Mutations in a minibinder against an integrase DNA-binding domain-containing protein

The target is an integrase DNA-binding domain-containing protein from an unclassified Magnetospirillum.

Target sequence: MAKKSAHGEAFLTYFHAKRGVLMSCHEDGVTLYRTPFSNGWKLFARKKADWTIEDWKAAKRRSAEQQPWWAREIRTLPSRATLQRWLEDSMCEATCGADVEHDGYGPGGSPSWLLALHLI

Starting binder: QKKKEILDKLLRIILEIYFSFAEIYHEALMKASAEDDDDKDEDEKESEKILEEYIKSFRKKIFKMLKKYRKAKQ

Predicted starting complex, target first:
């Protein structure tokens, strides 16, 4: 269940693979991001004034669709406590949920969460 | 037994540093990167590359320390 922010309800949530962060795009033209280490959602950007809201939303949906296949279904991040446990252990999970080595890949090529979040 | 307790405390401190650095890295990357790179000049792009390489190098060193302390905890 998506949590409301000061910017209203998100129309889109996606994982940005190049940046290793979860993005939240809102009806008021605001894009927020977070990591497992941030204290909630942080401001990334606001829609520029010369864009219509509808063109801007379409552009954000295209950005989400262009992410690697393994990132497209990510809607939540592992907790800081989970990451700490994985770093203390020899294994962790890939983004698909499979047990993998810290720099490993699951079935189908999903990276470990440590790789996806740019921790290694 | 006291040795293991000390090693656990050191591991926790290293993990806190590692996560704080990971947060700083992501914040720097988000601030240095506009949503589109075509708004950046050549100097801004070069500065981002230098910062990124420095951060990657430091992150590798911390990760190696974590591996050492994890093995010693056994």
């Amino acid at each position: 269940m998506a949590k409301k922010s000061a910017h209203g309800e998100a129309f889109l949530t996606y994982f940005h693979a190049k940046r290793g962060v979860l993005m939240s795009c809102h009806e008021d033209g605001v894009t927020l991001y977070r990591t497992p280490f941030s204290n909630g959602w942080k401001l990334f950007a606001r829609k520029k004034a010369d864009w219509t809201i509808e063109d801007w939303k379409a552009a954000k949906r295209r950005s989400a669709e262009q992410q690697p296949w393994w990132a497209r279904e990510i809607r939540t991040l592992p907790s800081r406590a989970t990451l700490q446990r994985w770093l203390e252990d020899s294994m962790c999970e890939a983004t698909c949920g499979a047990d993998v080595e810290h720099d490993g890949y699951g079935p189908g090529g999903s990276p470990s969460w440590l790789l996806a979040l740019h921790l290694i | 037994q006291k040795k293991k307790e000390i090693l656990d405390k050191l591991l926790r401190i290293i993990l806190e540093i590692y996560f704080s650095f990971a947060e700083i890295y992501h914040e720097a990357l988000m601030k240095a990167s506009a949503e589109d790179d075509d708004d950046k000049d050549e100097d801004e792009k070069e500065s981002e590359k230098i910062l990124e390489e420095y951060i990657k190098s430091f992150r590798k060193k911390i990760f190696k320390m974590l591996k050492k302390y994890r093995k010693a905890k056994q």

All structures and binding changes are computational predictions, not measurements.

The complex with the F19E/L29W/R59S mutant is likely far looser than with the starting binder, which remains the parent, the best design so far. In the parent, F19 lies against target F37, R80, L83, Q84 and L87, L29 touches target R19, and R59 hydrogen-bonds to the backbone of target H118. The mutant cannot be placed reliably. Putting a charge into the largely nonpolar F19 site is a plausible cause, though not an isolated one.

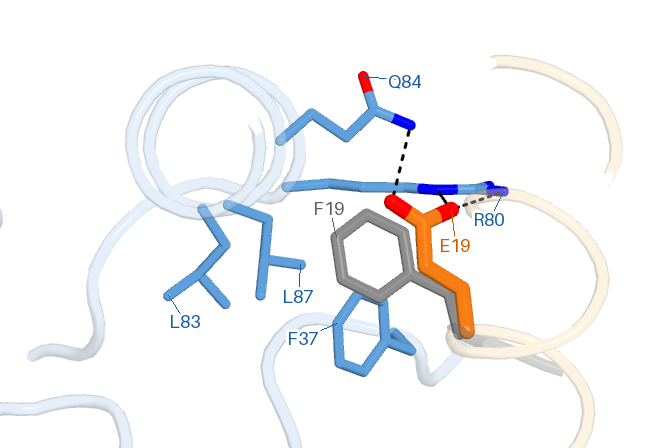
F19E beside target F37, R80, L83, Q84 and L87, with the old side chain gray, the new one orange and target residues blue. These views use one predicted model apiece and draw its polar contacts as dashes; some don't hold up in repeat predictions, and the text doesn't count them.

L15E/E16D/K73E reduces predicted binding and is discarded. The parent's L15 rests on target Q84, L87 and E88, its E16 forms a salt bridge with target R80, and its K73 grazes target E88. The mutant's position is uncertain, but its new glutamates could repel target E88, and the shorter aspartate might not reach target R80.

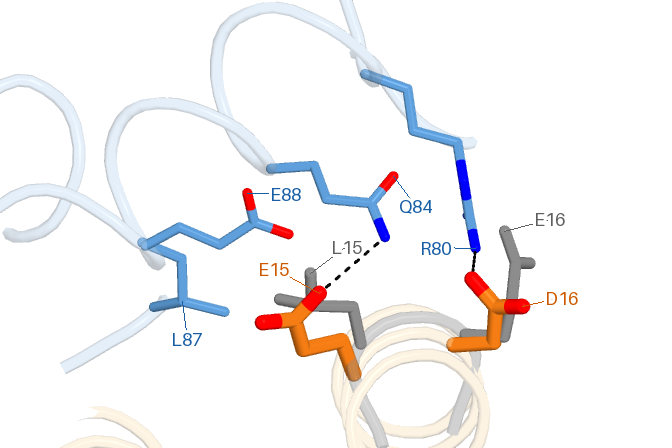
L15E and E16D with target R80, Q84, L87 and E88.

The computed change for I55Y/F63Y is a large increase in binding, and this mutant becomes the parent. Binder I55 has no lasting contact, whereas Y55 leans on target H118 and hydrogen-bonds to its backbone. Binder Y63 preserves the packing against target L87, H102 and I120 while adding a hydrogen bond to H102. Either tyrosine may help by combining ring packing with a polar bond.

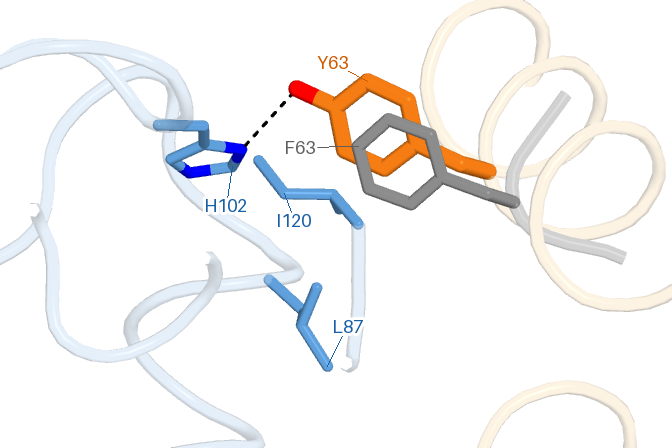
F63Y with target L87, H102 and I120.

With M30F/Y55F/R70Q in place, the binder is expected to hold the target more loosely, so the parent stays. Binder F30 retains most of methionine's neighbors but loses target M23. Lacking the hydroxyl, F55 gives up the bond to target H118 and hardly touches it, while Q70 no longer rests on target D89. Any of these losses could contribute.

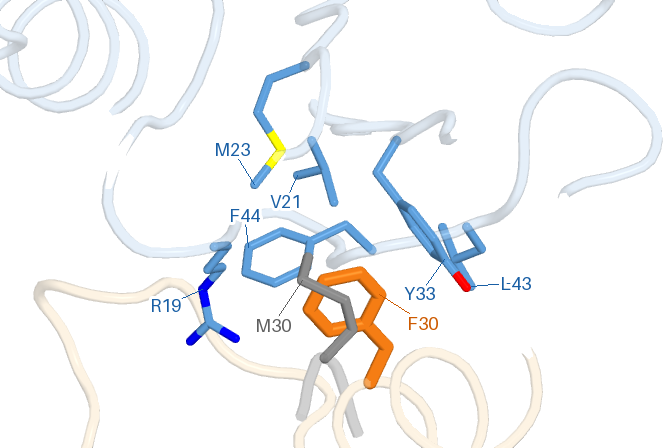
M30F with target R19, V21, M23, Y33 and F44.

Predicted binding after R12V/R59K is about the same, and neither mutation is kept. Binder position 12 has no persistent contact in either model. Like arginine, K59 bonds to the backbone of target H118 and touches I120, whose backbone it also engages, so it appears to be an adequate substitute.

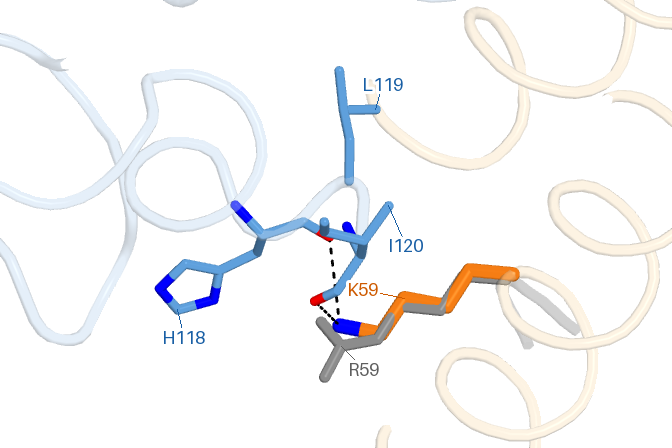
R59K with target H118, L119 and I120.

The complex bearing L11N/S33Q/R59N is likely about as tight as that of the parent, which is retained. Binder N11 largely loses leucine's contact with target E88, while Q33 gains packing and a backbone hydrogen bond with target R19. N59 leaves target I120 but bonds to the backbone of H118 and L119, suggesting that position 59 need not be charged.

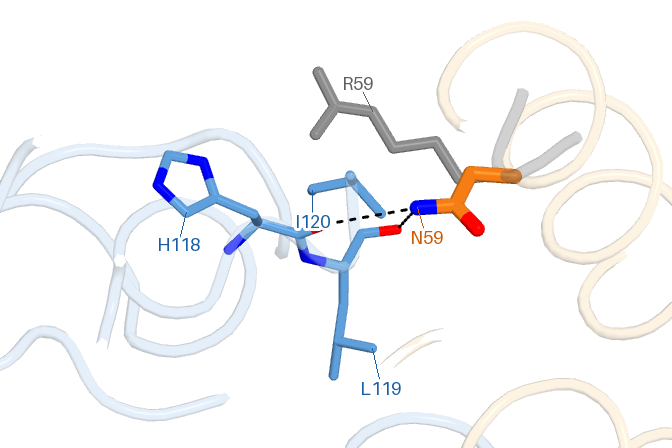
R59N with target H118, L119 and I120.

E23Q/H26V/R70H boosts modelled binding and is carried forward. Binder Q23 exchanges a salt bridge with target K42 for hydrogen bonds to target T35 and S38. V26 gives up histidine's bonds to the backbone of target R19 and L117 and sits against Y33 and T35. H70 stays on target E88, bonding to its backbone instead of that of L87. A small nonpolar residue near a neutral amide may suit the surface around target T35, although the effects cannot be separated.

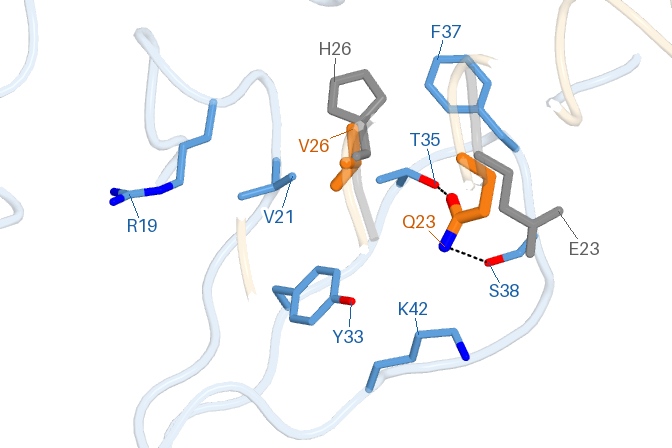
H26V and E23Q with target R19, V21, Y33, T35, F37, S38 and K42.

For L15I/E27R/Y63F, the predicted change is a large decrease in binding, and the parent stands. Binder I15 keeps leucine's contacts with target Q84 and L87. E27R breaks a salt bridge with target K42 and substitutes a like charge, while Y63F removes the hydrogen bond to target H102. Binder Q23 also loses its hydrogen bonds, so polar losses are the likelier explanation.

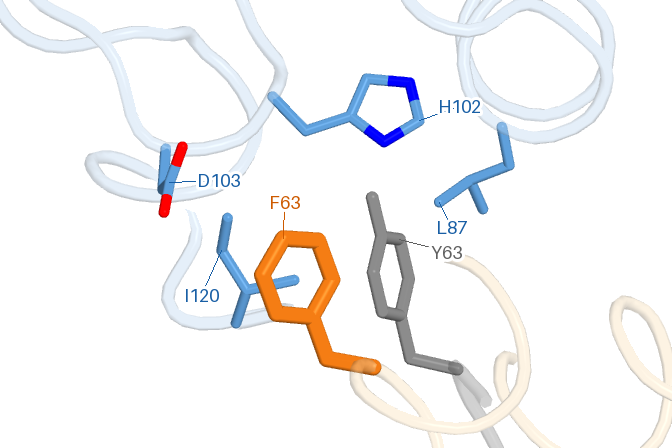
Y63F with target L87, H102, D103 and I120.

Once Y18V/Q23I/R59N is introduced, the binder is predicted to bind much as before, and the parent is unchanged. Binder V18 still touches target L119 but loses the bond to its backbone and the contact with target L87. I23 trades hydrogen bonds for packing against target F37, and N59 maintains the bond to target H118. A new salt bridge from binder D39 to target K48 may help offset the losses.

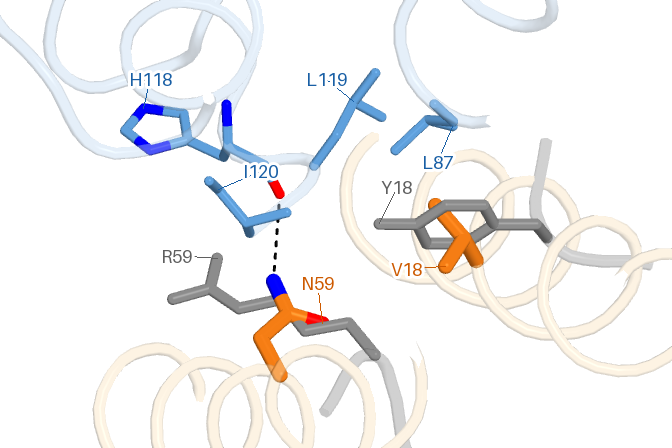
R59N and Y18V with target L87, H118, L119 and I120.

Computed binding after E16W/V26E is far weaker, and the mutant is dropped. Binder W16 cannot form the salt bridge with target R80 and only brushes it. E26 loses valine's packing against target Y33 and T35, and nearby binder Q23 loses its hydrogen bonds. Both removing a paired charge and adding an unpaired one could be costly.

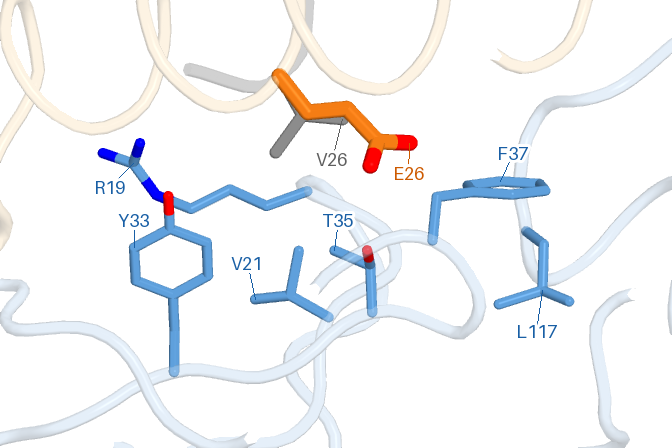
V26E with target R19, V21, Y33, T35, F37 and L117.

The complex with K4R/L11F/I62F is likely tighter, making this mutant the parent. Neither L11 nor I62 steadily touches the target in the previous parent, whereas F11 reaches target L87 and E88, and F62 reaches target L87 and I120. Binder R12 also gains a salt bridge with target E88, while position 4 stays out of contact. The larger rings plausibly cover the nonpolar surface around target L87 more fully.

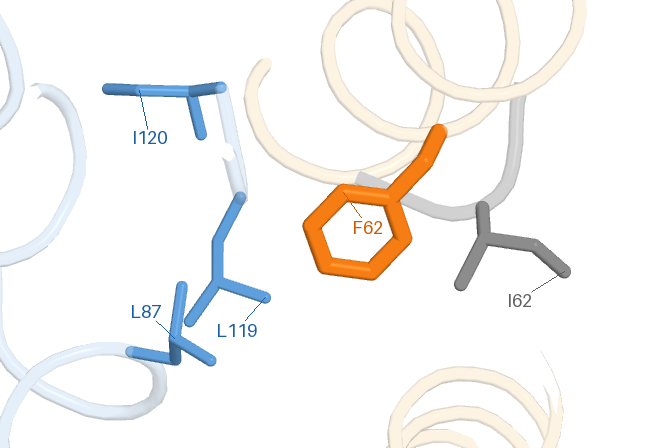
I62F with target L87, L119 and I120.

K9R/L15I leaves predicted binding essentially as it was and is not retained. Binder position 9 makes no stable contact, and I15 again meets target Q84 and L87, although binder F11 slips off L87. This tolerance suggests that the earlier L15I/E27R/Y63F loss comes mainly from one or both of its other mutations.

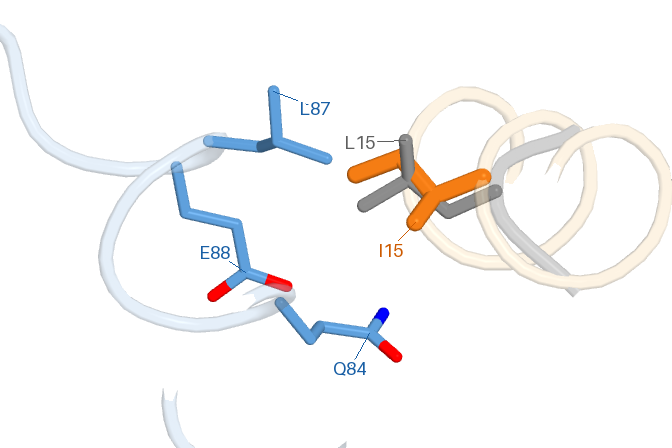
L15I with target Q84, L87 and E88.

The modelled change for F11V/M30G is a steep fall in binding, so the parent is kept. Binder M30 spans target R19, V21, M23, Y33 and F44, but glycine only skims F44 and may also destabilize the helix. V11 touches target E88 without reaching L87. Both mutations remove nonpolar packing, which probably explains the result.

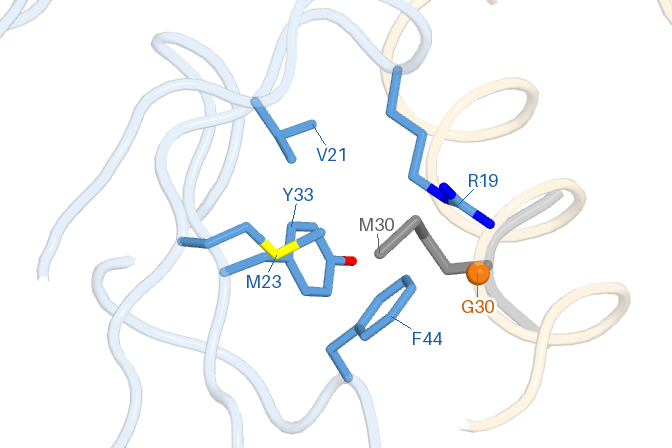
M30G with target R19, V21, M23, Y33 and F44.

Carrying L15H/Y18F/A34Y, the binder is expected to bind far more loosely, and the mutant is set aside. Binder H15 still contacts target Q84 and L87 and adds E88, but brings a polar ring against a nonpolar leucine. F18 loses the hydrogen bond to the backbone of target L119, and Y34, like alanine, makes only glancing contact. The salt bridge from binder R12 to target E88 also disappears. Because the earlier mutant containing Y18V tolerates losing the L119 bond, H15 is the stronger suspect.

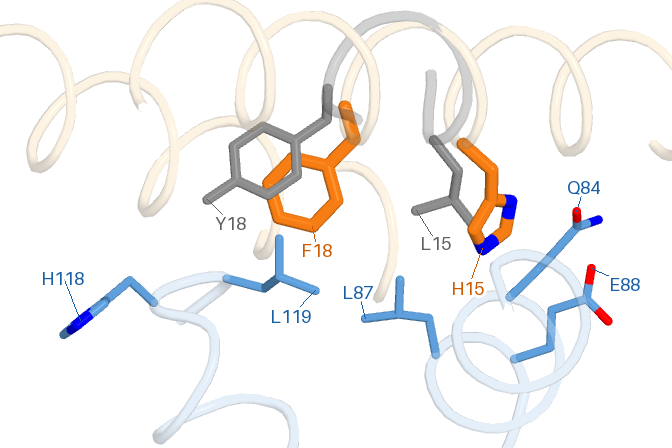
L15H and Y18F with target Q84, L87, E88, H118 and L119.

Predicted binding after I24K/D39N is stronger, and both mutations enter the parent. Neither position 24, in the binder's first helix, nor position 39, in its loop, has a sustained target contact before or after. The contacts do not explain this gain.

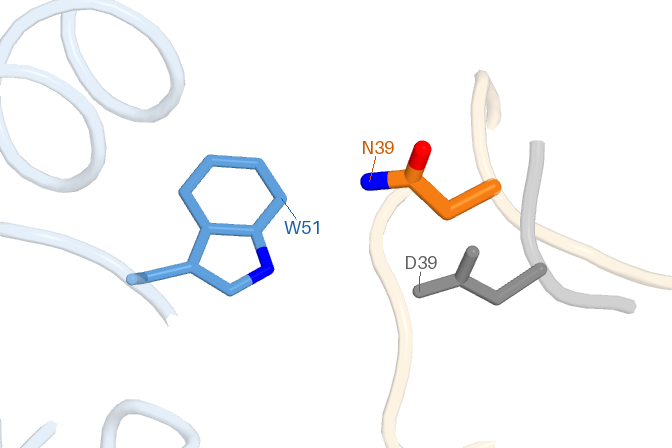
D39N with target W51, the old binder overlaid on the new pose.

The complex formed with R12K/F19W is likely much looser, and the parent remains. Binder K12 loses the salt bridge with target E88. W19 keeps phenylalanine's neighbors, adds target L119 and hydrogen-bonds to target Q84, yet binder F11, L15 and Q23 lose interactions with target L87, Q84 and T35, respectively. The bulkier ring may gain its contacts by displacing the rest of the helix.

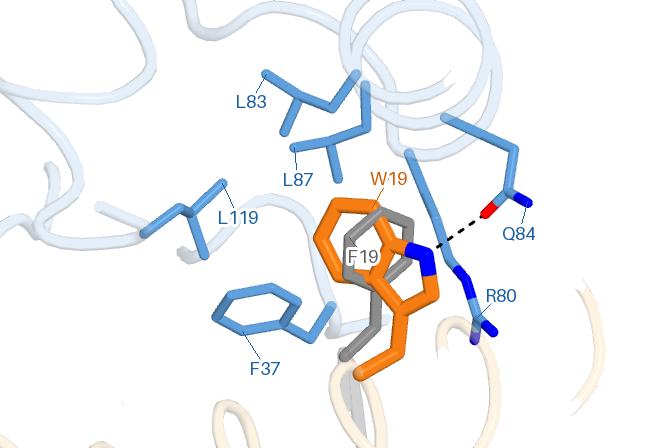
F19W with target F37, R80, L83, Q84, L87 and L119.

D36S/L66P sharply reduces computed binding and is rejected. In the binder's loop, S36 loses aspartate's salt bridge with target K60 and hydrogen bond to target S63. P66 largely forfeits leucine's packing against target L87 and H102, and proline may distort the second helix. Either mutation could account for the drop.

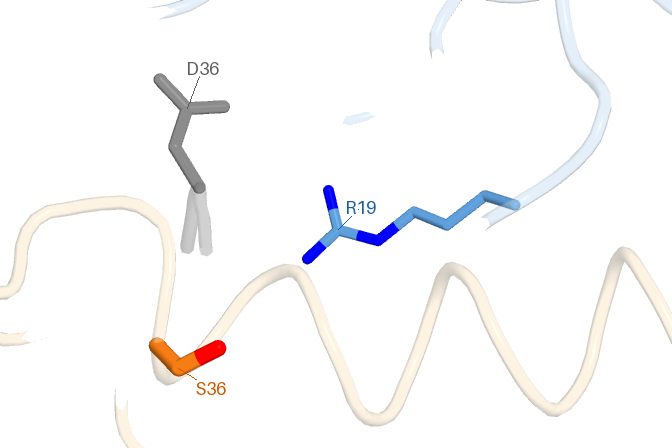
D36S with target R19, the old binder overlaid on the new pose.

The best design carries K4R, L11F, E23Q, I24K, H26V, D39N, I55Y, I62F, F63Y and R70H, and is predicted to bind far more strongly than the starting binder.

Final binder: QKKREILDKLFRIILEIYFSFAQKYVEALMKASAEDDDNKDEDEKESEKILEEYYKSFRKKFYKMLKKYHKAKQ

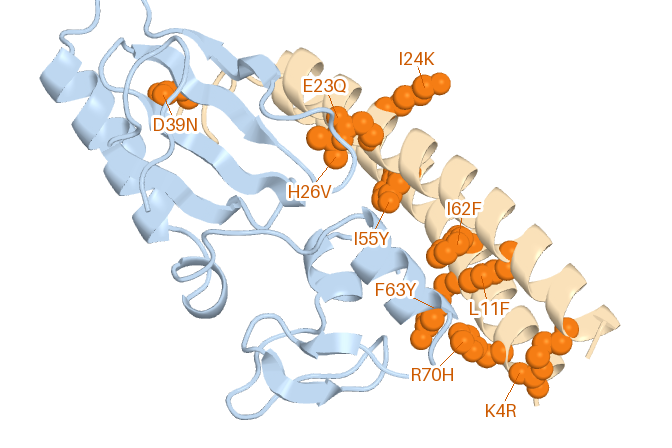
The final complex, with the target pale blue, the binder pale orange and side chains that differ from the start as orange spheres.

The predictions favor nonpolar coverage of target L87 and its surroundings by binder F11, F19, F62, L66 and leucine or isoleucine at 15. They also favor a small nonpolar residue at binder position 26 and methionine at 30, both against target Y33. Near target H102, D103 and H118 to I120, they favor hydrogen-bonding side chains: tyrosines at binder positions 55 and 63, and arginine, lysine or asparagine at 59. The favored design also bonds Q23 to target T35 and pairs binder R12, E16, E27 and D36 with target E88, R80, K42 and K60, respectively.

Because the mutations come in groups, individual preferences remain inferences. With that limit, the predictions argue against acidic residues at binder positions 15, 19 and 26, histidine at 15, tryptophan at 16 or 19, charge reversal at 27, glycine at 30, proline at 66, and removal of the hydroxyls at 55 and 63.